Substitutions in a nanobody against ribosomal protein bS16

The surface covered by this nanobody runs from a set of strands, across neighbouring helices, to the C-terminal tail of small ribosomal subunit protein bS16 from Candidatus Bipolaricaulota. It mixes acidic side chains, hydrophobic patches and exposed backbone. All structures and binding outcomes here were predicted by computation, and none was measured.

Target sequence: MAVKIRLKRMGKKRQPSYRIVVVEAASKRDGKTIDEIGHFNPLAEPEEIQLDIEAALEWLRRGAQPTPAARRLLSRMGVMKAFHEERFGRGAPEATAETPQAEEPGEEG

Starting nanobody: EVQLVESGGGLVQPGGSLTLSCAASGFTDSIKLMAWYRQAPGKKRELVAYILSSGLTVYMKSVKGRFTISRDNAKNSVYLQMNSLRAEDTAVYYCAAQVKGSYLFYWGQGTLVTVSS

Numbering is sequential along each chain, and target residues are always identified as such. At the start, CDR3 laid Tyr103 across the target's strands. In CDR1, Lys32 formed a salt bridge with target Asp52, and Leu33 rested on target Ile53. CDR2 covered the helices and, with the adjoining framework, held the tail.

The first mutant changed leucine 56 to glutamine and tyrosine 59 to threonine, both in CDR2, and was predicted to bind more tightly. Leu56 had packed against target Ala82 and Pro93, whereas the Gln56 amide hydrogen-bonded to that alanine's backbone. Thr59 gave up the tyrosine's hold on the tail. The pose shifted, shedding other tail contacts and adding hydrogen bonds from Tyr50 to the target's Gly78 backbone and from Ser53 to target Glu54. The helices may offer firmer footing than the tail. This pair became the running best.

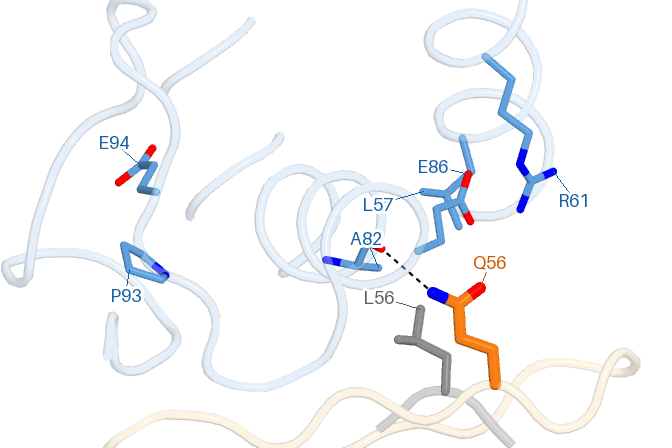
Leucine 56 to glutamine near target Ala82 and Pro93, with the old side chain gray, the new one orange and target residues blue. The close-ups each come from a single predicted structure, whose polar contacts are dashed; only those that persist from model to model count as bonds in the text.

Changing leucine 33 to methionine in CDR1 was predicted to weaken binding. Methionine only grazed target Ile53, and Tyr50 lost its hydrogen bond to the target's Met77 backbone. Branched leucine, which was kept, probably fitted this hydrophobic spot more snugly.

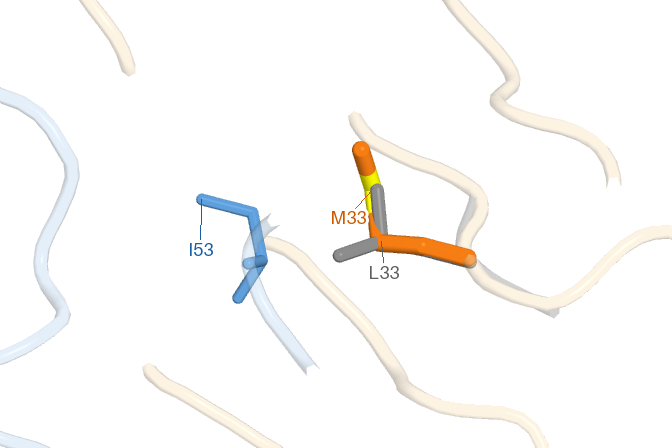
Leucine 33 to methionine beside target Ile53, with the old binder overlaid on the new pose.

With tyrosine 50 to arginine in CDR2 and leucine 104 to glycine in CDR3, the nanobody was far less likely to bind, by the model. No reliable pose emerged. Tyr50 had packed against target Ile53, where a charge might be unwelcome, while Leu104 had only brushed target Gln50. Glycine could also have loosened CDR3.

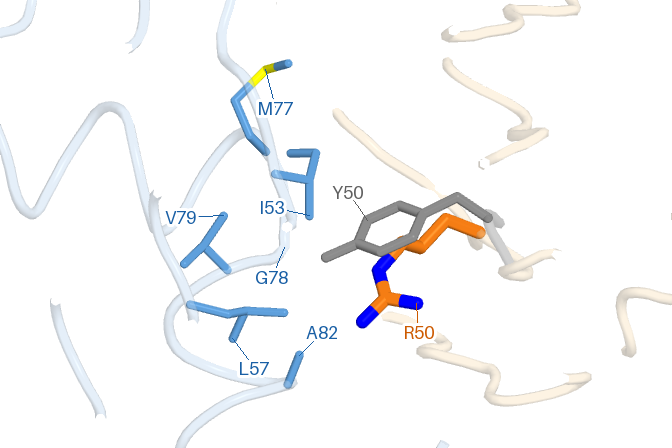
Tyrosine 50 to arginine, with target Ile53, Met77 and Gly78.

A CDR3 mutant, serine 102 to glycine with tyrosine 103 to serine, scored below the running best. Position 102 still just skimmed target Asp52. Ser103 lay against target residues 50 to 52 and made a backbone hydrogen bond there, but lost the ring's reach to target Glu36 through His39. Two CDR2 hydrogen bonds also disappeared. Reduced coverage of the strands is a plausible cause.

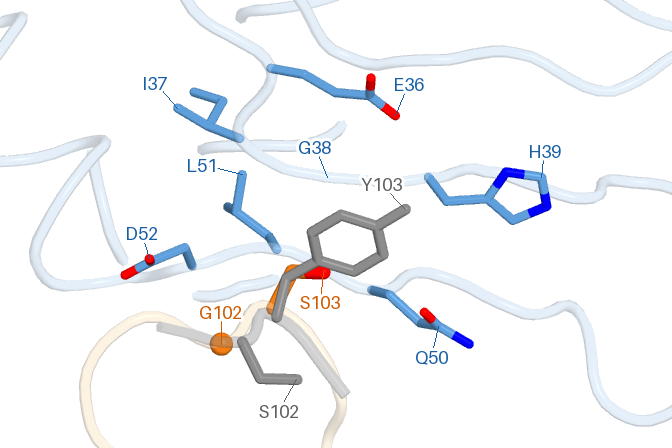
Tyrosine 103 to serine and serine 102 to glycine, with target Glu36 to His39 and Gln50 to Asp52.

Glutamine 56 to tryptophan and threonine 59 to tryptophan together were predicted to diminish binding greatly. Gln56 had bonded to the target's Ala82 backbone, and Thr59 had lightly touched target Lys81. Two large rings may have crowded CDR2, but the mutant could not be placed with confidence, so there were no contacts to check.

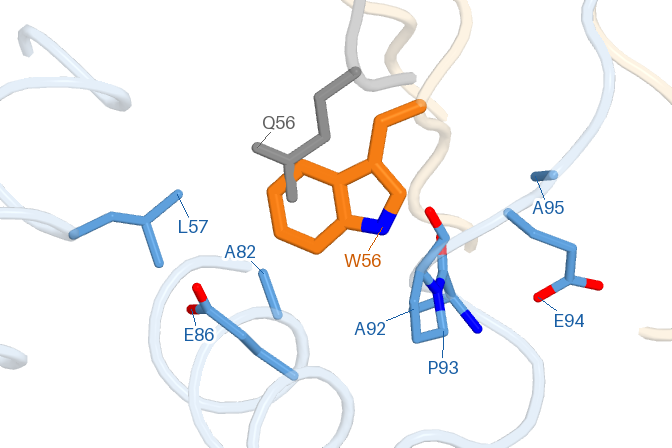
Glutamine 56 to tryptophan, with target Ala82, Glu86 and Pro93.

Changing threonine 57 to proline in CDR2 was predicted to strengthen binding, and it joined the running best. Threonine had grazed target Glu85, and proline added only a light touch on target Arg90. Elsewhere, Leu52 gained packing against target Leu57, while Phe105 left target Met77. Proline restricts the backbone, so the benefit may have come from shaping the loop.

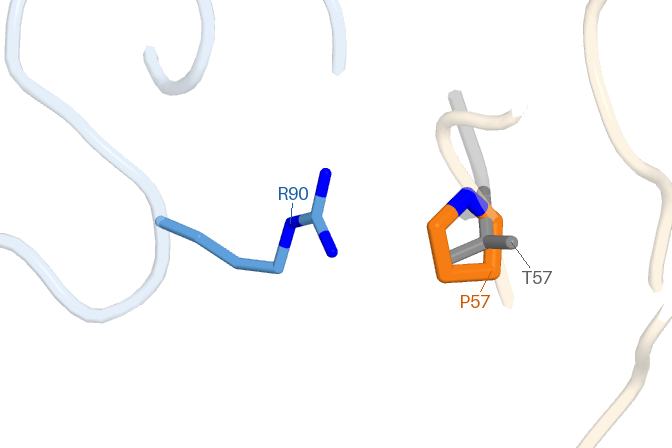
Threonine 57 to proline near target Arg90.

The mutant combining tyrosine 50 to arginine with leucine 52 to phenylalanine scored far below the running best. The original CDR2 residues had covered target Ile53, Glu54 and Leu57, and their replacements gave no trustworthy pose. Having appeared in two such results, Arg50 was the likelier cause, although it was never tested alone.

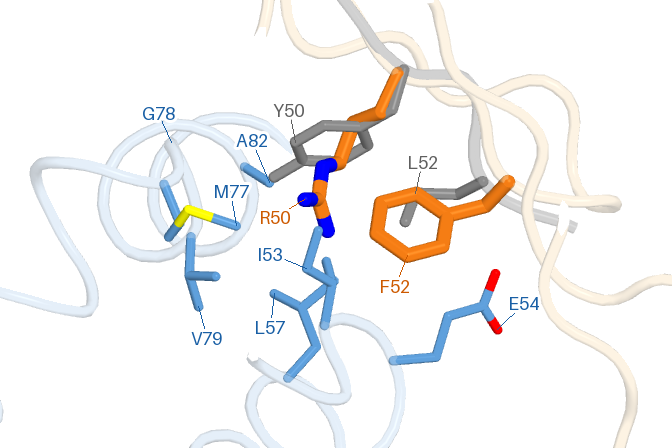
Tyrosine 50 to arginine and leucine 52 to phenylalanine, overlaid on the earlier pose, with target Ile53, Glu54 and Leu57.

With tyrosine 50 to valine and glutamine 56 to histidine, the nanobody was predicted to bind more weakly. Val50 scarcely reached target Ile53 and lacked the hydrogen bonds to the target's Met77 and Gly78 backbone. Gln56 had by now been bonding to both target Ala82 and Glu85, and His56 kept only the latter. Valine may have been too short, despite new packing elsewhere.

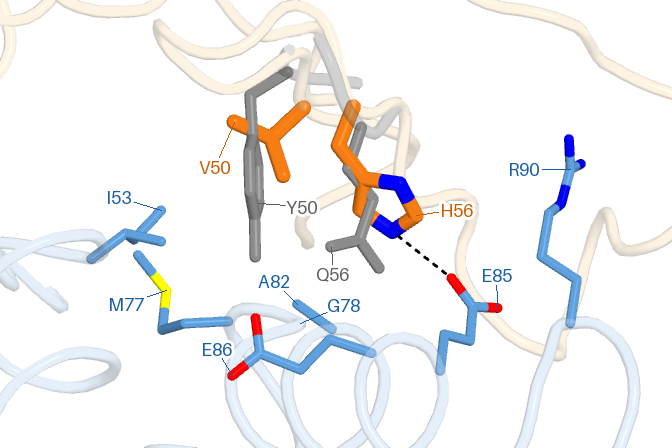
Tyrosine 50 to valine and glutamine 56 to histidine, with target Ile53, Met77, Ala82 and Glu85.

Aspartate 29 to serine in CDR1, paired with glutamine 56 to leucine, left predicted binding about the same and was not kept. Neither residue at position 29 made lasting contact. Leu56 traded glutamine's hydrogen bonds for packing against target Glu86 and Arg90, apparently an even exchange.

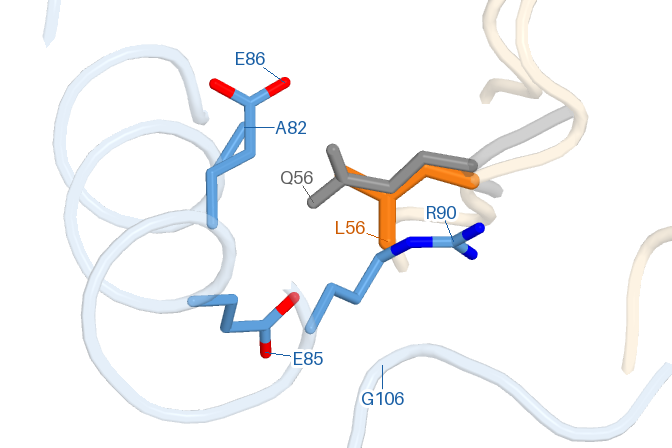
Glutamine 56 to leucine, with target Ala82, Glu85, Glu86 and Arg90.

Changing leucine 104 to tyrosine in CDR3 scored about level with the running best, so leucine stayed. The ring packed against target Gln50, which leucine had only brushed. Added contact at this polar spot seemed to be worth little.

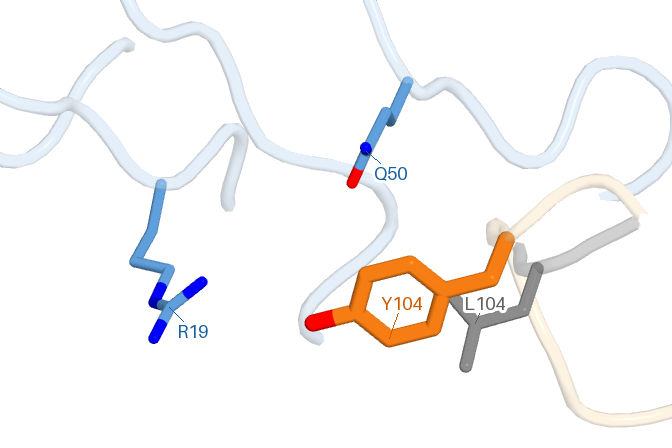
Leucine 104 to tyrosine, with target Arg19 and Gln50.

Glutamine 56 to valine with serine 102 to lysine made no appreciable difference to predicted binding, and neither was retained. Val56 had no stable contact, Lys102 merely skimmed target Asp52 as serine had, and Leu104 settled against target Gln50. The lysine formed no salt bridge despite the nearby acid, and glutamine's hydrogen bonds appeared dispensable.

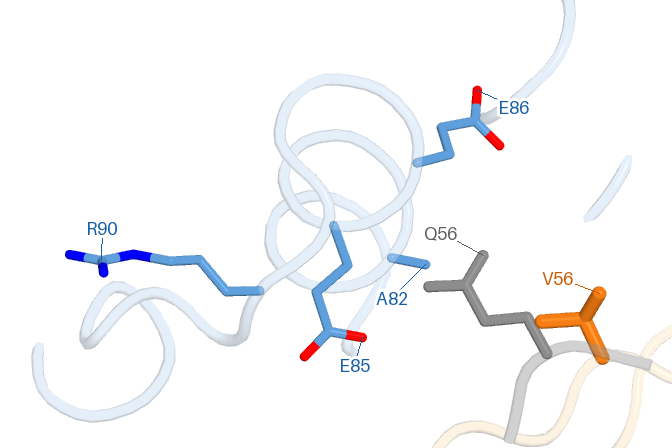
Glutamine 56 to valine, with target Ala82, Glu85 and Arg90.

A CDR2 mutant with glutamine 56 to leucine and valine 58 to leucine was less likely to bind, by the model. Leu56 lost the hydrogen bonds and hardly reached target Glu86. Leu58 extended valine's contact with target Gly78 to target Lys81 and Ala82. Since Leu56 had been tolerated in another pairing, suspicion fell on Leu58, though its added contacts did not explain the decline.

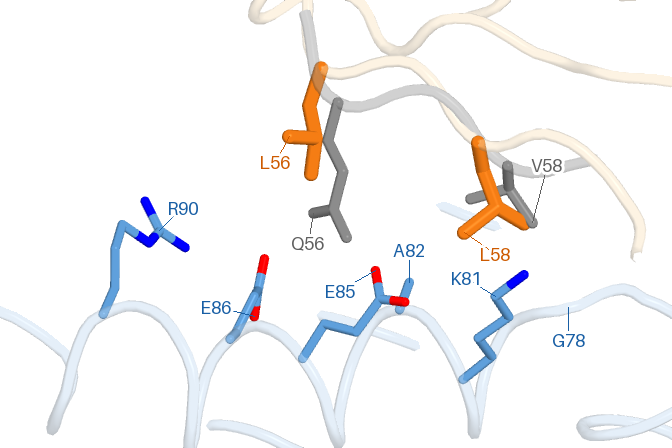
Valine 58 to leucine and glutamine 56 to leucine, with target Gly78, Lys81, Ala82 and Glu86.

Changing glutamine 56 to lysine and valine 58 to glutamine was predicted to weaken binding. Lys56 put a positive charge near target Arg90, and Gln58 lost valine's packing against target Gly78. The pose shifted, taking Tyr50 off target Ile53. Charge repulsion and the loss of a small hydrophobic side chain could each have contributed.

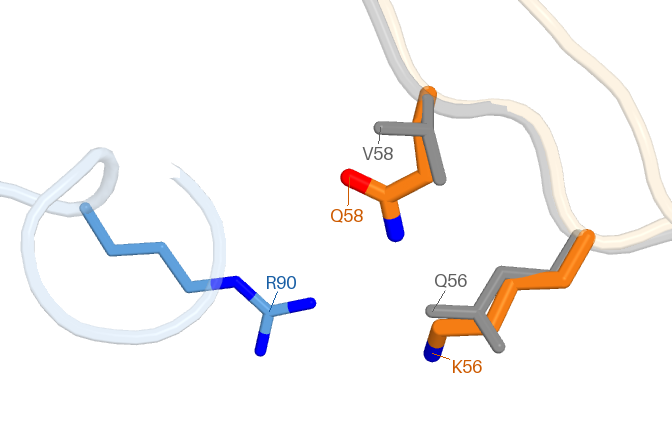
Glutamine 56 to lysine and valine 58 to glutamine near target Arg90, with the old binder overlaid on the new pose.

Serine 102 to tyrosine with tyrosine 103 to glutamine moved the CDR3 ring back one position and scored below the running best. Tyr102 took over all of Tyr103's contacts, but Gln103 only grazed target Gln50, and Gln98 lost its hydrogen bond to the target's Leu51 backbone. Reaching the same patch from a different position may have distorted the loop.

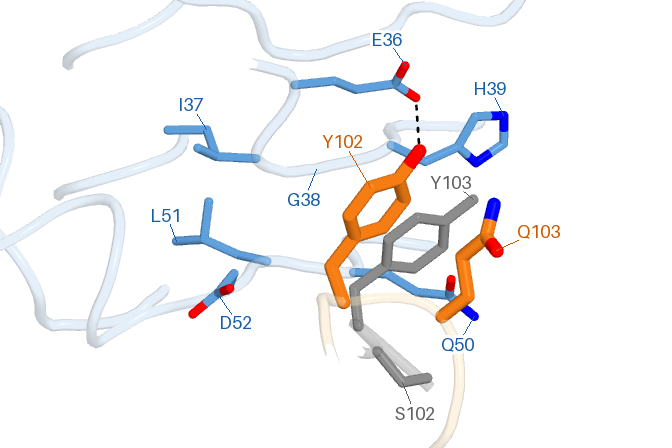
Serine 102 to tyrosine and tyrosine 103 to glutamine near target Glu36, Gln50 and Leu51, with the old binder overlaid on the new pose.

Tyrosine 50 to methionine and glutamine 56 to tyrosine were together predicted to boost binding, and both entered the running best. Met50 gave up tyrosine's hydrogen bonds but packed against target Ile53 and Gly78. Tyr56 kept a hydrogen bond to target Glu85 and exchanged the one to the target's Ala82 backbone for one to its Arg90 backbone. Framework Tyr37 gained contact with target Met77, while some CDR2 packing was lost. Methionine's nonpolar length and tyrosine's reach may both have helped, but their effects were not separated.

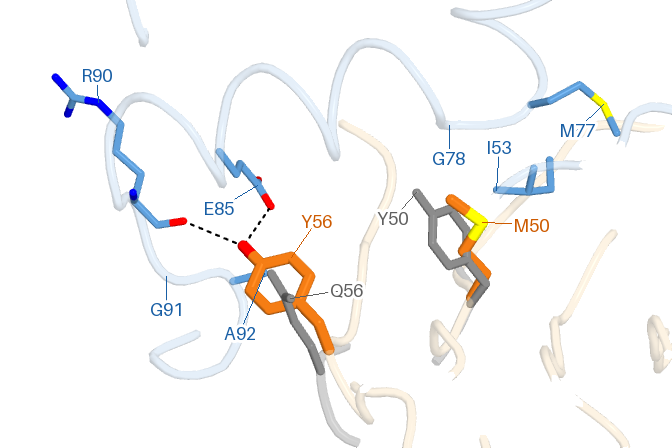
Tyrosine 50 to methionine and glutamine 56 to tyrosine near target Ile53, Gly78, Glu85 and Arg90, with the old binder overlaid on the new pose.

Serine 102 to isoleucine with tyrosine 103 to phenylalanine left predicted binding essentially unchanged and was not adopted. Ile102 remained at the fringe of target Asp52. Phe103 preserved the strand packing and the backbone hydrogen bond that Tyr103 now made with target Leu51, suggesting that the ring mattered more than its hydroxyl.

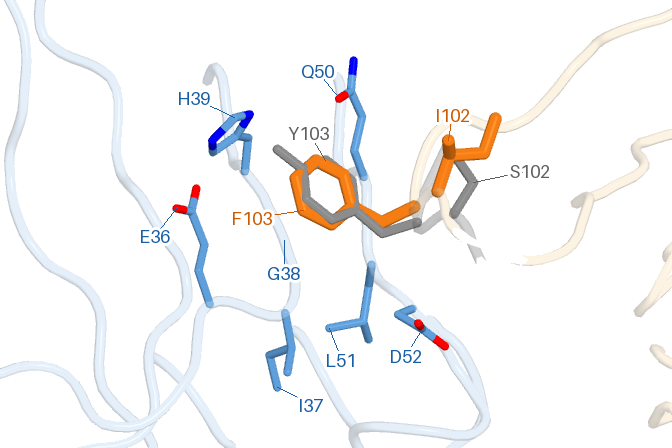
Tyrosine 103 to phenylalanine and serine 102 to isoleucine, with target Ile37, Gly38, Leu51 and Asp52.

The best design overall carried Met50, Tyr56, Pro57 and Thr59, all in CDR2. It scored far above the starting nanobody, and its interface was predicted with moderate confidence.

Final nanobody: EVQLVESGGGLVQPGGSLTLSCAASGFTDSIKLMAWYRQAPGKKRELVAMILSSGYPVTMKSVKGRFTISRDNAKNSVYLQMNSLRAEDTAVYYCAAQVKGSYLFYWGQGTLVTVSS

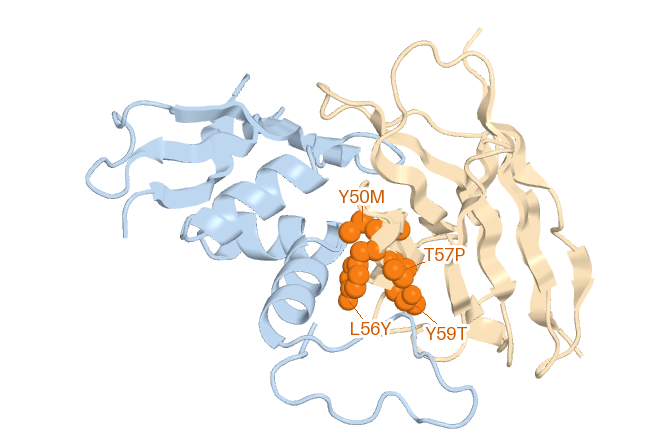
The whole final complex, with the target pale blue, the binder pale orange and side chains that differ from the start as orange spheres.

Against this target, the predictions favored an aromatic ring at binder position 103 lying across the strands, with Gln98 bonding to the target's backbone nearby. Around target Ile53 they favored leucine at 33 and a long, uncharged side chain at 50, while Lys32 paired with target Asp52. Along the helix bearing target Ala82 and Glu85, the preferred combination was tyrosine at 56, proline at 57, valine at 58 and threonine at 59, although position 56 accepted several neutral residues. Positions 29, 102 and 104 offered no evident gain.

The predictions argued against methionine at 33 and against removing or relocating the ring at 103. Arginine or valine at 50, lysine at 56, leucine or glutamine at 58, and tryptophans at both 56 and 59 also looked best avoided, with the caution that this evidence came from paired substitutions.